Mutations in a minibinder against a ParA family protein

The target is a ParA family protein from Bacillaceae.

Target sequence: MAKTITFGIQKGGSSKTTTSGIISYLLARDGYKVLAVDMDSQGNLTDLLTQKDLTFFEGKTILDAFKEDDAKKYIYNVSENLDLLPADDFLATLAKFIYREYERKQKMDGNFLLRETLKQVKNEYDFIIVDTPPSLAEPMINAICASDEVVVLCESSKWAFTAIERFLETAIHAQMNYNPDL

Starting binder sequence: DRDEQTKVLKKLLKIVAKEQQLGFIIVINLKKKTATVLSKDDDDDDVDVETYTFEEFRRLLRRR

Here is the predicted structure of the unmutated complex.
């Protein structure tokens, strides 16, 4: 069963997507089955791994997988052992989908949309690597709630540690919502 | 195997810590409720690894 790992950054810098891409590549090169998941509407991981214009993925992204409740249909093969659930700018409408469609029609907690979608394919992979935007909004909360581990890339400043504490509290809160003993 | 997956991830994160010259990498394990800090020693190429419970880690953060 796949180990799901979210990559986040608590403060500015561009190394998160590069790190997500490098880890995905190295794991696949070593023979592990890897699914990369781009949860950032900027699509930087998608661009890094595929080198395709993001219009190539129009209508074929992680958002479409959510809307159709079908992850496998929207998985793109990048290379041997490396697959991708891609993103484009339409992922910026994720909150609208969650609150107006998913929660209302499916009676499900929107924090677990990604987790439920990834359950459809987890048995096919050794690792699932999730790249996220820098904000603590719906894409990040969904990523945390779907993950076994969260990797935070940080600078060594004191202010970085304050932001890390807030990120940890967010992760614990998401975990407590998964556990009914809040 | 979850133990093998964890070992592989930590090995690769050590490489990334060196190559990207990051101050810290923090691995939060939500099930075990631990935070593992990977930090680069300024004097050599070693990456220090220390694992804390969430309570210990919160105390570490507040002391900084």
């Amino acid at each position: 069963m796949a180990k799901t790992i979210t990559f986040g950054i608590q403060k500015g810098g561009s190394s998160k997507t590069t790190t997500s891409g490098i880890i995905s590549y190295l794991l696949a090169r070593d023979g592990y089955k890897v699914l990369a998941v781009d949860m950032d509407s900027q699509g930087n991981l998608t661009d890094l791994l595929t080198q395709k214009d993001l219009t190539f993925f129009e209508g074929k992204t992680i958002l479409d997988a959510f809307k159709e409740d079908d992850a496998k249909k929207y998985i793109y093969n990048v290379s041997e052992n490396l697959d991708l659930l891609p993103a484009d700018d339409f992922l910026a409408t994720l909150a609208k989908f969650i609150y107006r469609e998913y929660e209302r029609k499916q009676k499900m907690d929107g924090n677990f949309l990604l987790r439920e979608t990834l359950k459809q394919v987890k048995n096919e992979y050794d690792f699932i690597i999730v790249d996220t935007p820098p904000s603590l909004a719906e894409p990040m909360i969904n990523a945390i709630c779907a993950s076994d581990e969260v990797v935070v890339l940080c600078e060594s400043s004191k202010w970085a540690f304050t932001a890390i504490e807030r990120f940890l509290e967010t992760a614990i809160h998401a975990q407590m919502n998964y556990n009914p003993d809040l | 195997d979850r133990d093998e997956q964890t070992k592989v991830l930590k090995k690769l994160l050590k490489i990334v810590a060196k190559e990207q010259q990051l101050g810290f990498i923090i691995v939060i394990n939500l099930k075990k409720k631990t935070a593992t800090v990977l930090s680069k020693d300024d004097d050599d190429d070693d990456v220090d690894v220390e694992t804390y419970t969430f309570e210990e880690f919160r105390r570490l953060l507040r002391r900084r």

All structures and effects on binding described here are computed estimates, and none has been measured.

1. F24Q/I28L/K33A. On the binder's first strand, F24 rests on target C154 and F161, and I28 on target F167 and L168; second-strand K33 grazes target Q175. The mutant is predicted to be neutral, so the starting sequence remains the working design. Q24 loses target F161 and L28 adds target V150. Both keep their backbone hydrogen bonds to the target, which may explain the tolerance.

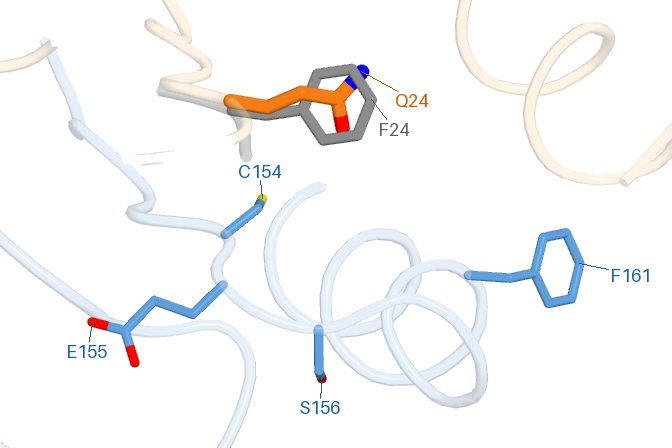
F24Q beside target C154 and F161, with the old side chain gray, the new one orange and target residues blue. These views use one predicted model apiece and draw its polar contacts as dashes; a bond that most other predictions lack is treated as absent in the text.

2. R2W/L13E/F24K. Alongside F24, this changes first-helix R2, which forms a salt bridge with target D148, and L13, which lies against target F7 and V151. The combination is predicted to be deleterious and is dropped. W2 and E13 find no lasting partners, binder Q5 loses its hydrogen bonds, and K24 leans on target W159. Putting a charge against the hydrophobic patch at position 13 is a likely cost, though it is not isolated.

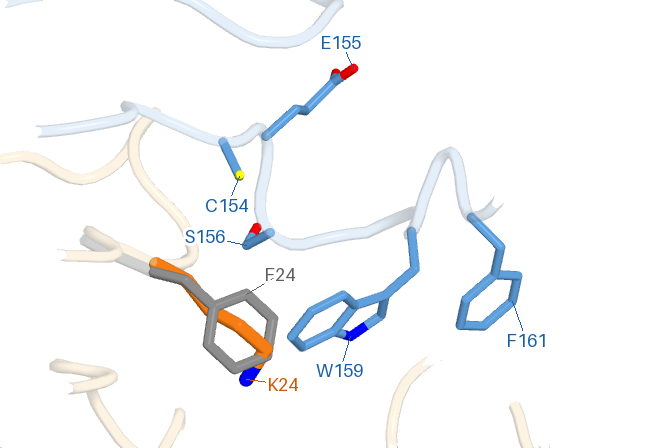
F24K near target C154, W159 and F161.

3. E4L/F24S/F54Y. First-helix E4 skims target Y32, F24 touches target C154 and F161, and second-helix F54 covers target L168 and I172. The predicted effect is neutral, and nothing is kept. Y54 covers the same residues, while S24 retains only the backbone bond, suggesting that the ring at 24 is dispensable.

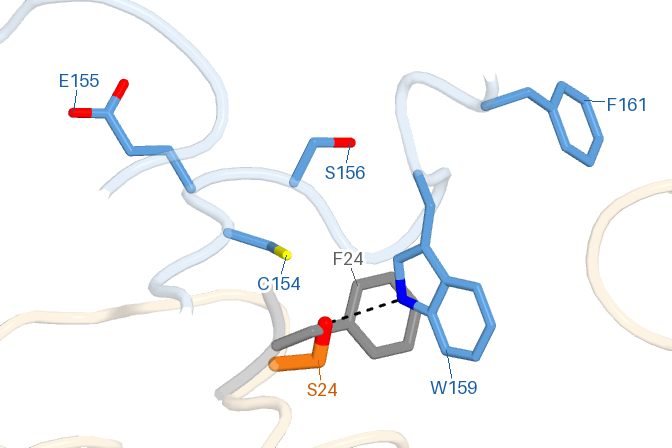
F24S with target C154, W159 and F161.

4. R2S/Q5K/Q20L. Along the first helix, R2 pairs with target D148 but sits near the like-charged target K3, Q5 bonds to the backbone of target M1 and D126, and Q20 brushes target T18, T19 and I22. Predicted to be beneficial, this mutant becomes the working design. S2 hydrogen-bonds to target K3, K5 keeps the backbone bonds and adds packing on target D126, and L20 settles against target T18. Binder T6 also gains a bond to target E149. Reduced repulsion and closer packing may both contribute.

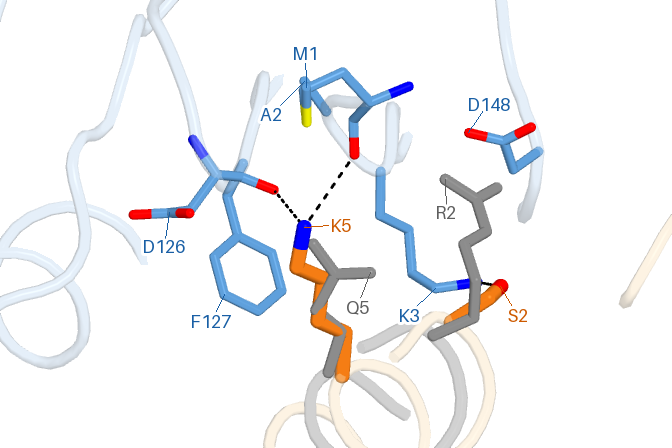
Q5K and R2S among target M1, K3, D126, F127 and D148.

5. S2Q/L20T. Binder S2 bonds to target K3, and L20 touches target T18. Replacing them is predicted to be neutral, so both stay. Q2 keeps that bond and adds one to the backbone of target M1, while T20 loses steady contact. Gains at one end of the helix may offset losses at the other.

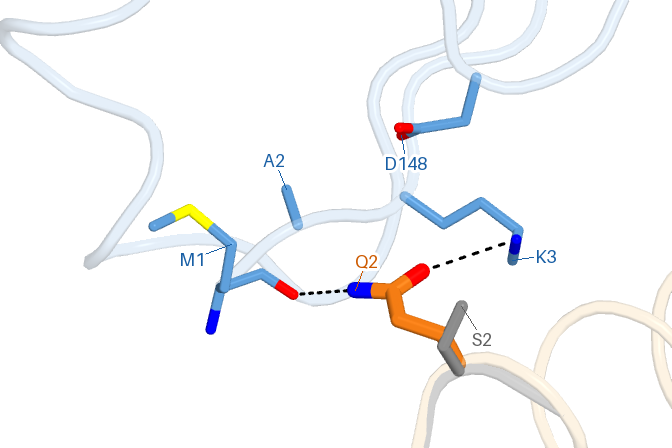
S2Q beside target M1 and K3.

6. I26V/L30I/K33E. First-strand I26 rests on target I164, loop residue L30 meets target A171 and Q175, and K33 lies just within reach of that glutamine. The mutations are predicted to be neutral and are not retained. V26 still touches target I164, I30 still touches target Q175, and both keep their backbone bonds. Similar hydrophobic side chains appear adequate here.

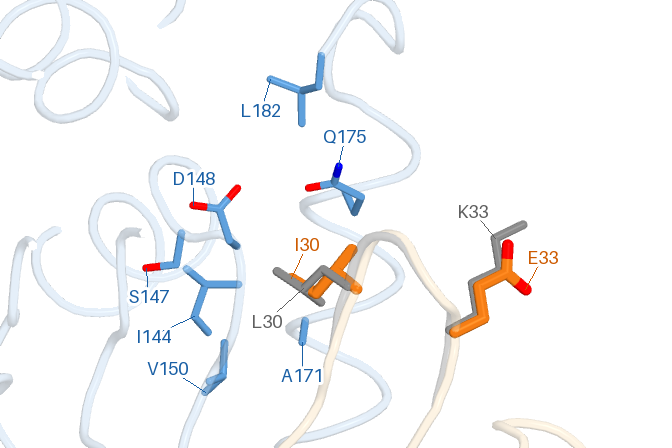
L30I and K33E near target D148, A171 and Q175.

7. K5E/L9Y/K33D. Binder K5 bonds to target M1 and D126, L9 in the same helix contacts target I5, and K33 grazes target Q175. This mutant is predicted to be deleterious and is set aside. E5 loses those bonds and puts a negative charge near target D126, a plausible penalty. Y9 reaches target L27, F127 and E149, but binder S2 and T6 lose hydrogen bonds, perhaps because the larger ring shifts the helix. D33 gains a bond to target Q175.

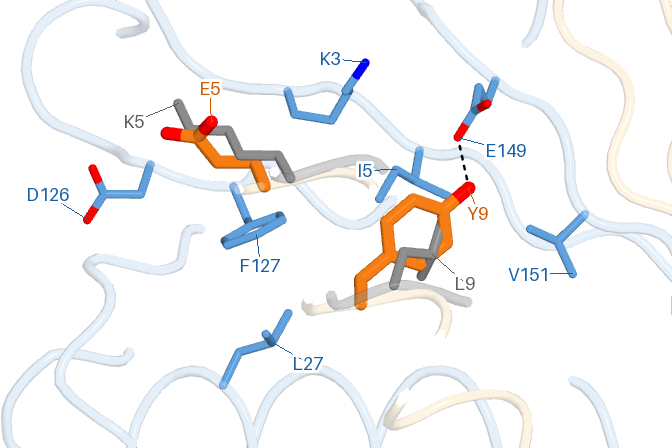
L9Y and K5E with target I5, L27, D126, F127 and E149.

8. F24N/L30S/K31N. In the working design, F24 touches target C154, W159 and I164. L30 meets target A171 and Q175 and bonds to the backbone of target D148, which its loop neighbor K31 only brushes. The prediction is neutral, leaving the working design unchanged. N24 keeps its backbone bond, S30 makes only glancing contacts and N31 has no steady partner. The contacts do not explain why loosening this loop costs so little.

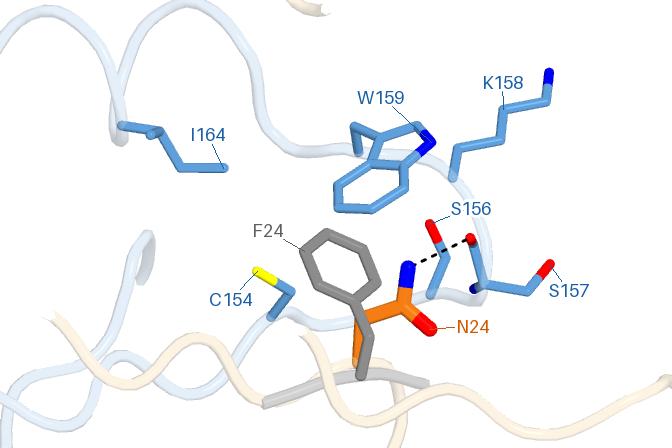
F24N near target C154, S157, W159 and I164.

9. V37Y/L61V. Second-strand V37 touches target W159, while second-helix L61 spans target W159, F161, I164 and E165. The pair is predicted to be deleterious and is discarded. Y37 and V61 each contact only target F161, and binder G23 loses its backbone bond to target C154. Valine may be too short to cover this patch, or tyrosine may crowd it.

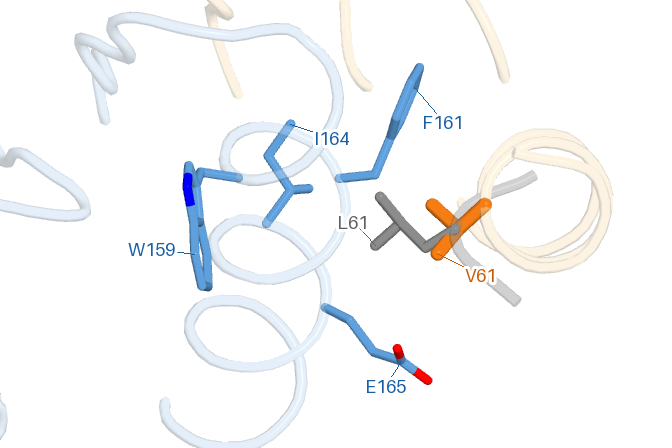
L61V facing target W159, F161, I164 and E165.

10. K5R/L12Y/L30G. Binder K5 bonds to target M1 and D126, first-helix L12 lies on target L26 and L27, and L30 meets target A171 and Q175. With a neutral predicted effect, the mutant is not adopted. R5 reproduces the lysine's contacts, and Y12 keeps the leucine's while bonding to target D30. G30 retains only a backbone bond to target Q175, again suggesting that the side chain at 30 is not essential.

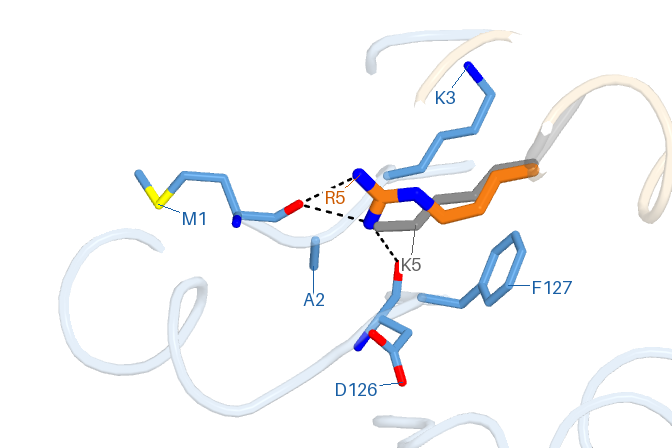
K5R beside target M1, K3, D126 and F127.

11. T6N/I26S/L30V. First-helix T6 bonds to target K3 and E149, I26 rests on target I164, and L30 engages target D148, A171 and Q175. This mutant is predicted to be strongly deleterious and is rejected. N6 loses target E149, S26 keeps its backbone bond but leaves target I164, and V30 loses the bond to target D148. Since other mutants tolerate serine or glycine at 30, lost hydrophobic packing at 26 is a likelier cause, though T6N may contribute.

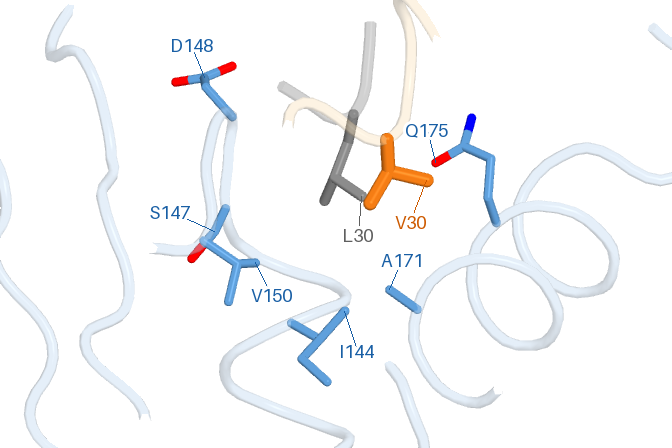
L30V with target D148, A171 and Q175.

12. T6E/L22S/F24L. Binder T6 bonds to target K3 and E149, loop residue L22 skims the area around target L153, and F24 touches target C154, W159 and I164. Together the mutations are predicted to be neutral, and none is carried forward. S22 remains peripheral, and L24 keeps its backbone bond and target W159. E6 loses the threonine's bonds and approaches the like-charged target E149. Tolerance of this change points further toward I26S as the main cost in mutant 11.

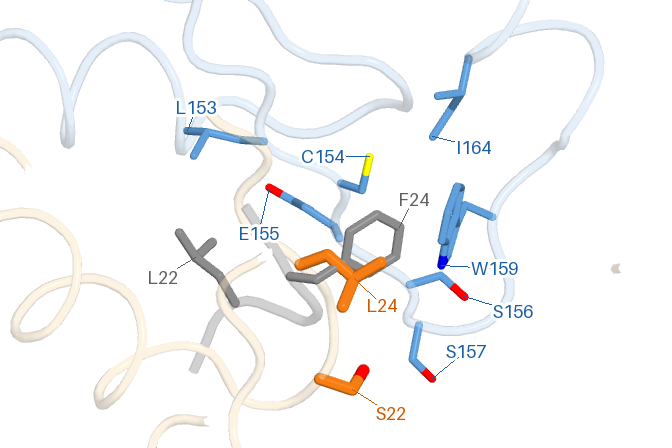
F24L and L22S near target L153, C154, E155 and W159.

13. F24V/I28F/K31N. Binder F24 lies against target C154, W159 and I164, I28 touches target V150 and L168, and K31 brushes target D148. The mutant is predicted to be beneficial and takes over as the working design. F28 additionally reaches target V152, N31 hydrogen-bonds to target D148, and V24 stays on target C154. The ring plausibly fills the space between target strand and helix better. K31N also appears in neutral mutant 8, but without this bond, so the credit cannot be divided.

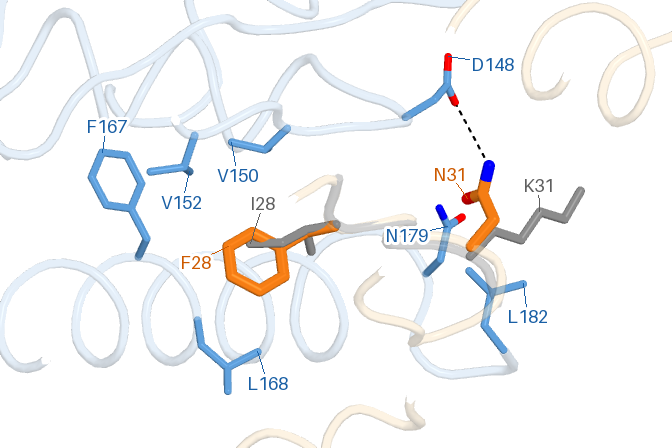
I28F and K31N among target D148, V150, V152 and L168.

14. G23P/D44T. Both residues lie in binder loops, and neither has a steady target partner in the working design. The predicted effect is beneficial, and both mutations are kept. P23 nestles against target C154, E155, S156 and S157, while T44 makes no lasting contact. Proline is the likelier contributor, adding surface and perhaps stiffening the entry to the first strand, but it is not tested alone.

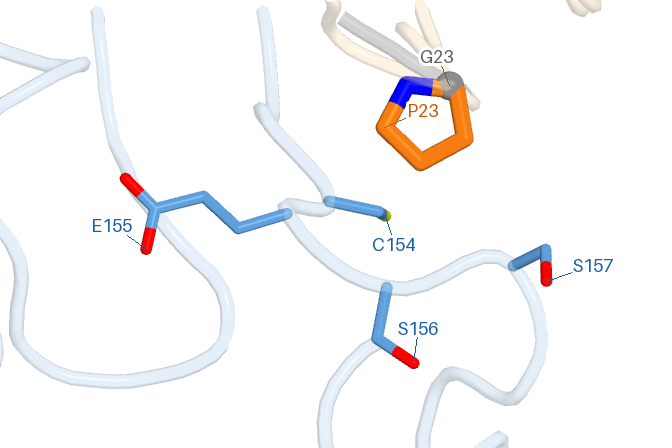
G23P beside target C154, E155, S156 and S157.

15. V8I/V27R/R64W. First-helix V8 touches target Y32, first-strand V27 lies on target E149 and V151, and terminal R64 rests on target F161. The mutant is predicted to be deleterious, so the working design stands. I8 adds target L27 and F127, R27 trades its packing for a salt bridge with target E149, and W64 loses steady contact. Binder S2 and T6 also lose hydrogen bonds, suggesting that the long arginine disturbs the neighboring helix.

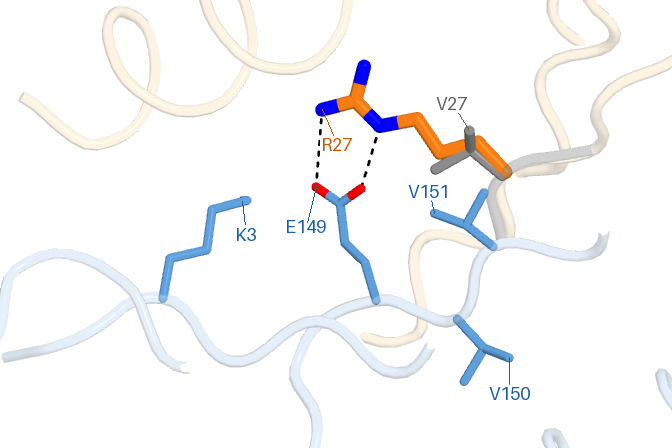
V27R near target K3, E149 and V151.

The best design is mutant 14, which carries R2S/Q5K/Q20L/G23P/F24V/I28F/K31N/D44T. It is predicted to be far better than the start, with a confidently modelled interface.

Final sequence: DSDEKTKVLKKLLKIVAKELQLPVIIVFNLNKKTATVLSKDDDTDDVDVETYTFEEFRRLLRRR

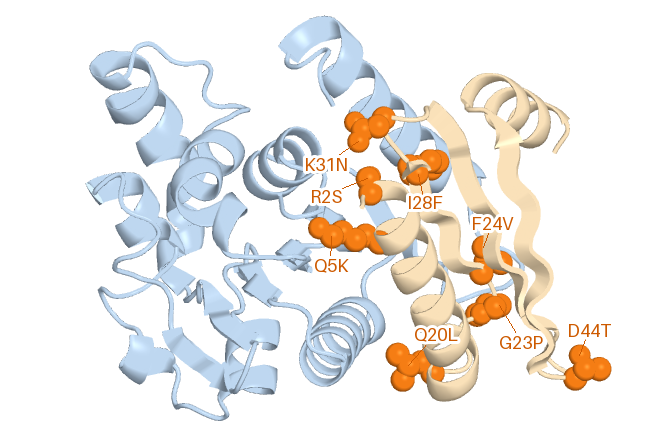
The final complex, with the target pale blue, the binder pale orange and side chains that differ from the start as orange spheres.

The predictions favor a binder whose backbone at 24, 26, 28 and 30 pairs with target C154, V152, V150 and D148. Along this stretch they favor isoleucine or valine at 26, valine at 27 and a hydrophobic residue at 28. The best combination has phenylalanine at 28, with proline at 23 and asparagine at 31 flanking the strand. Side chains at 24 and 30 can vary widely.

On the first helix, the favored pattern is a neutral polar residue at 2, lysine or arginine at 5, and an aliphatic face at 9, 12, 13 and 16 against target I5, I23, L26, L27 and V151. On the second, large hydrophobic residues at 54, 57 and 61 cover target F161, I164, L168 and I172. Although each warning comes from combined mutations, the predictions argue most against a small polar residue at 26, and also against acidic residues at 5 or 13, arginine at 27, and shortening 61 while enlarging 37.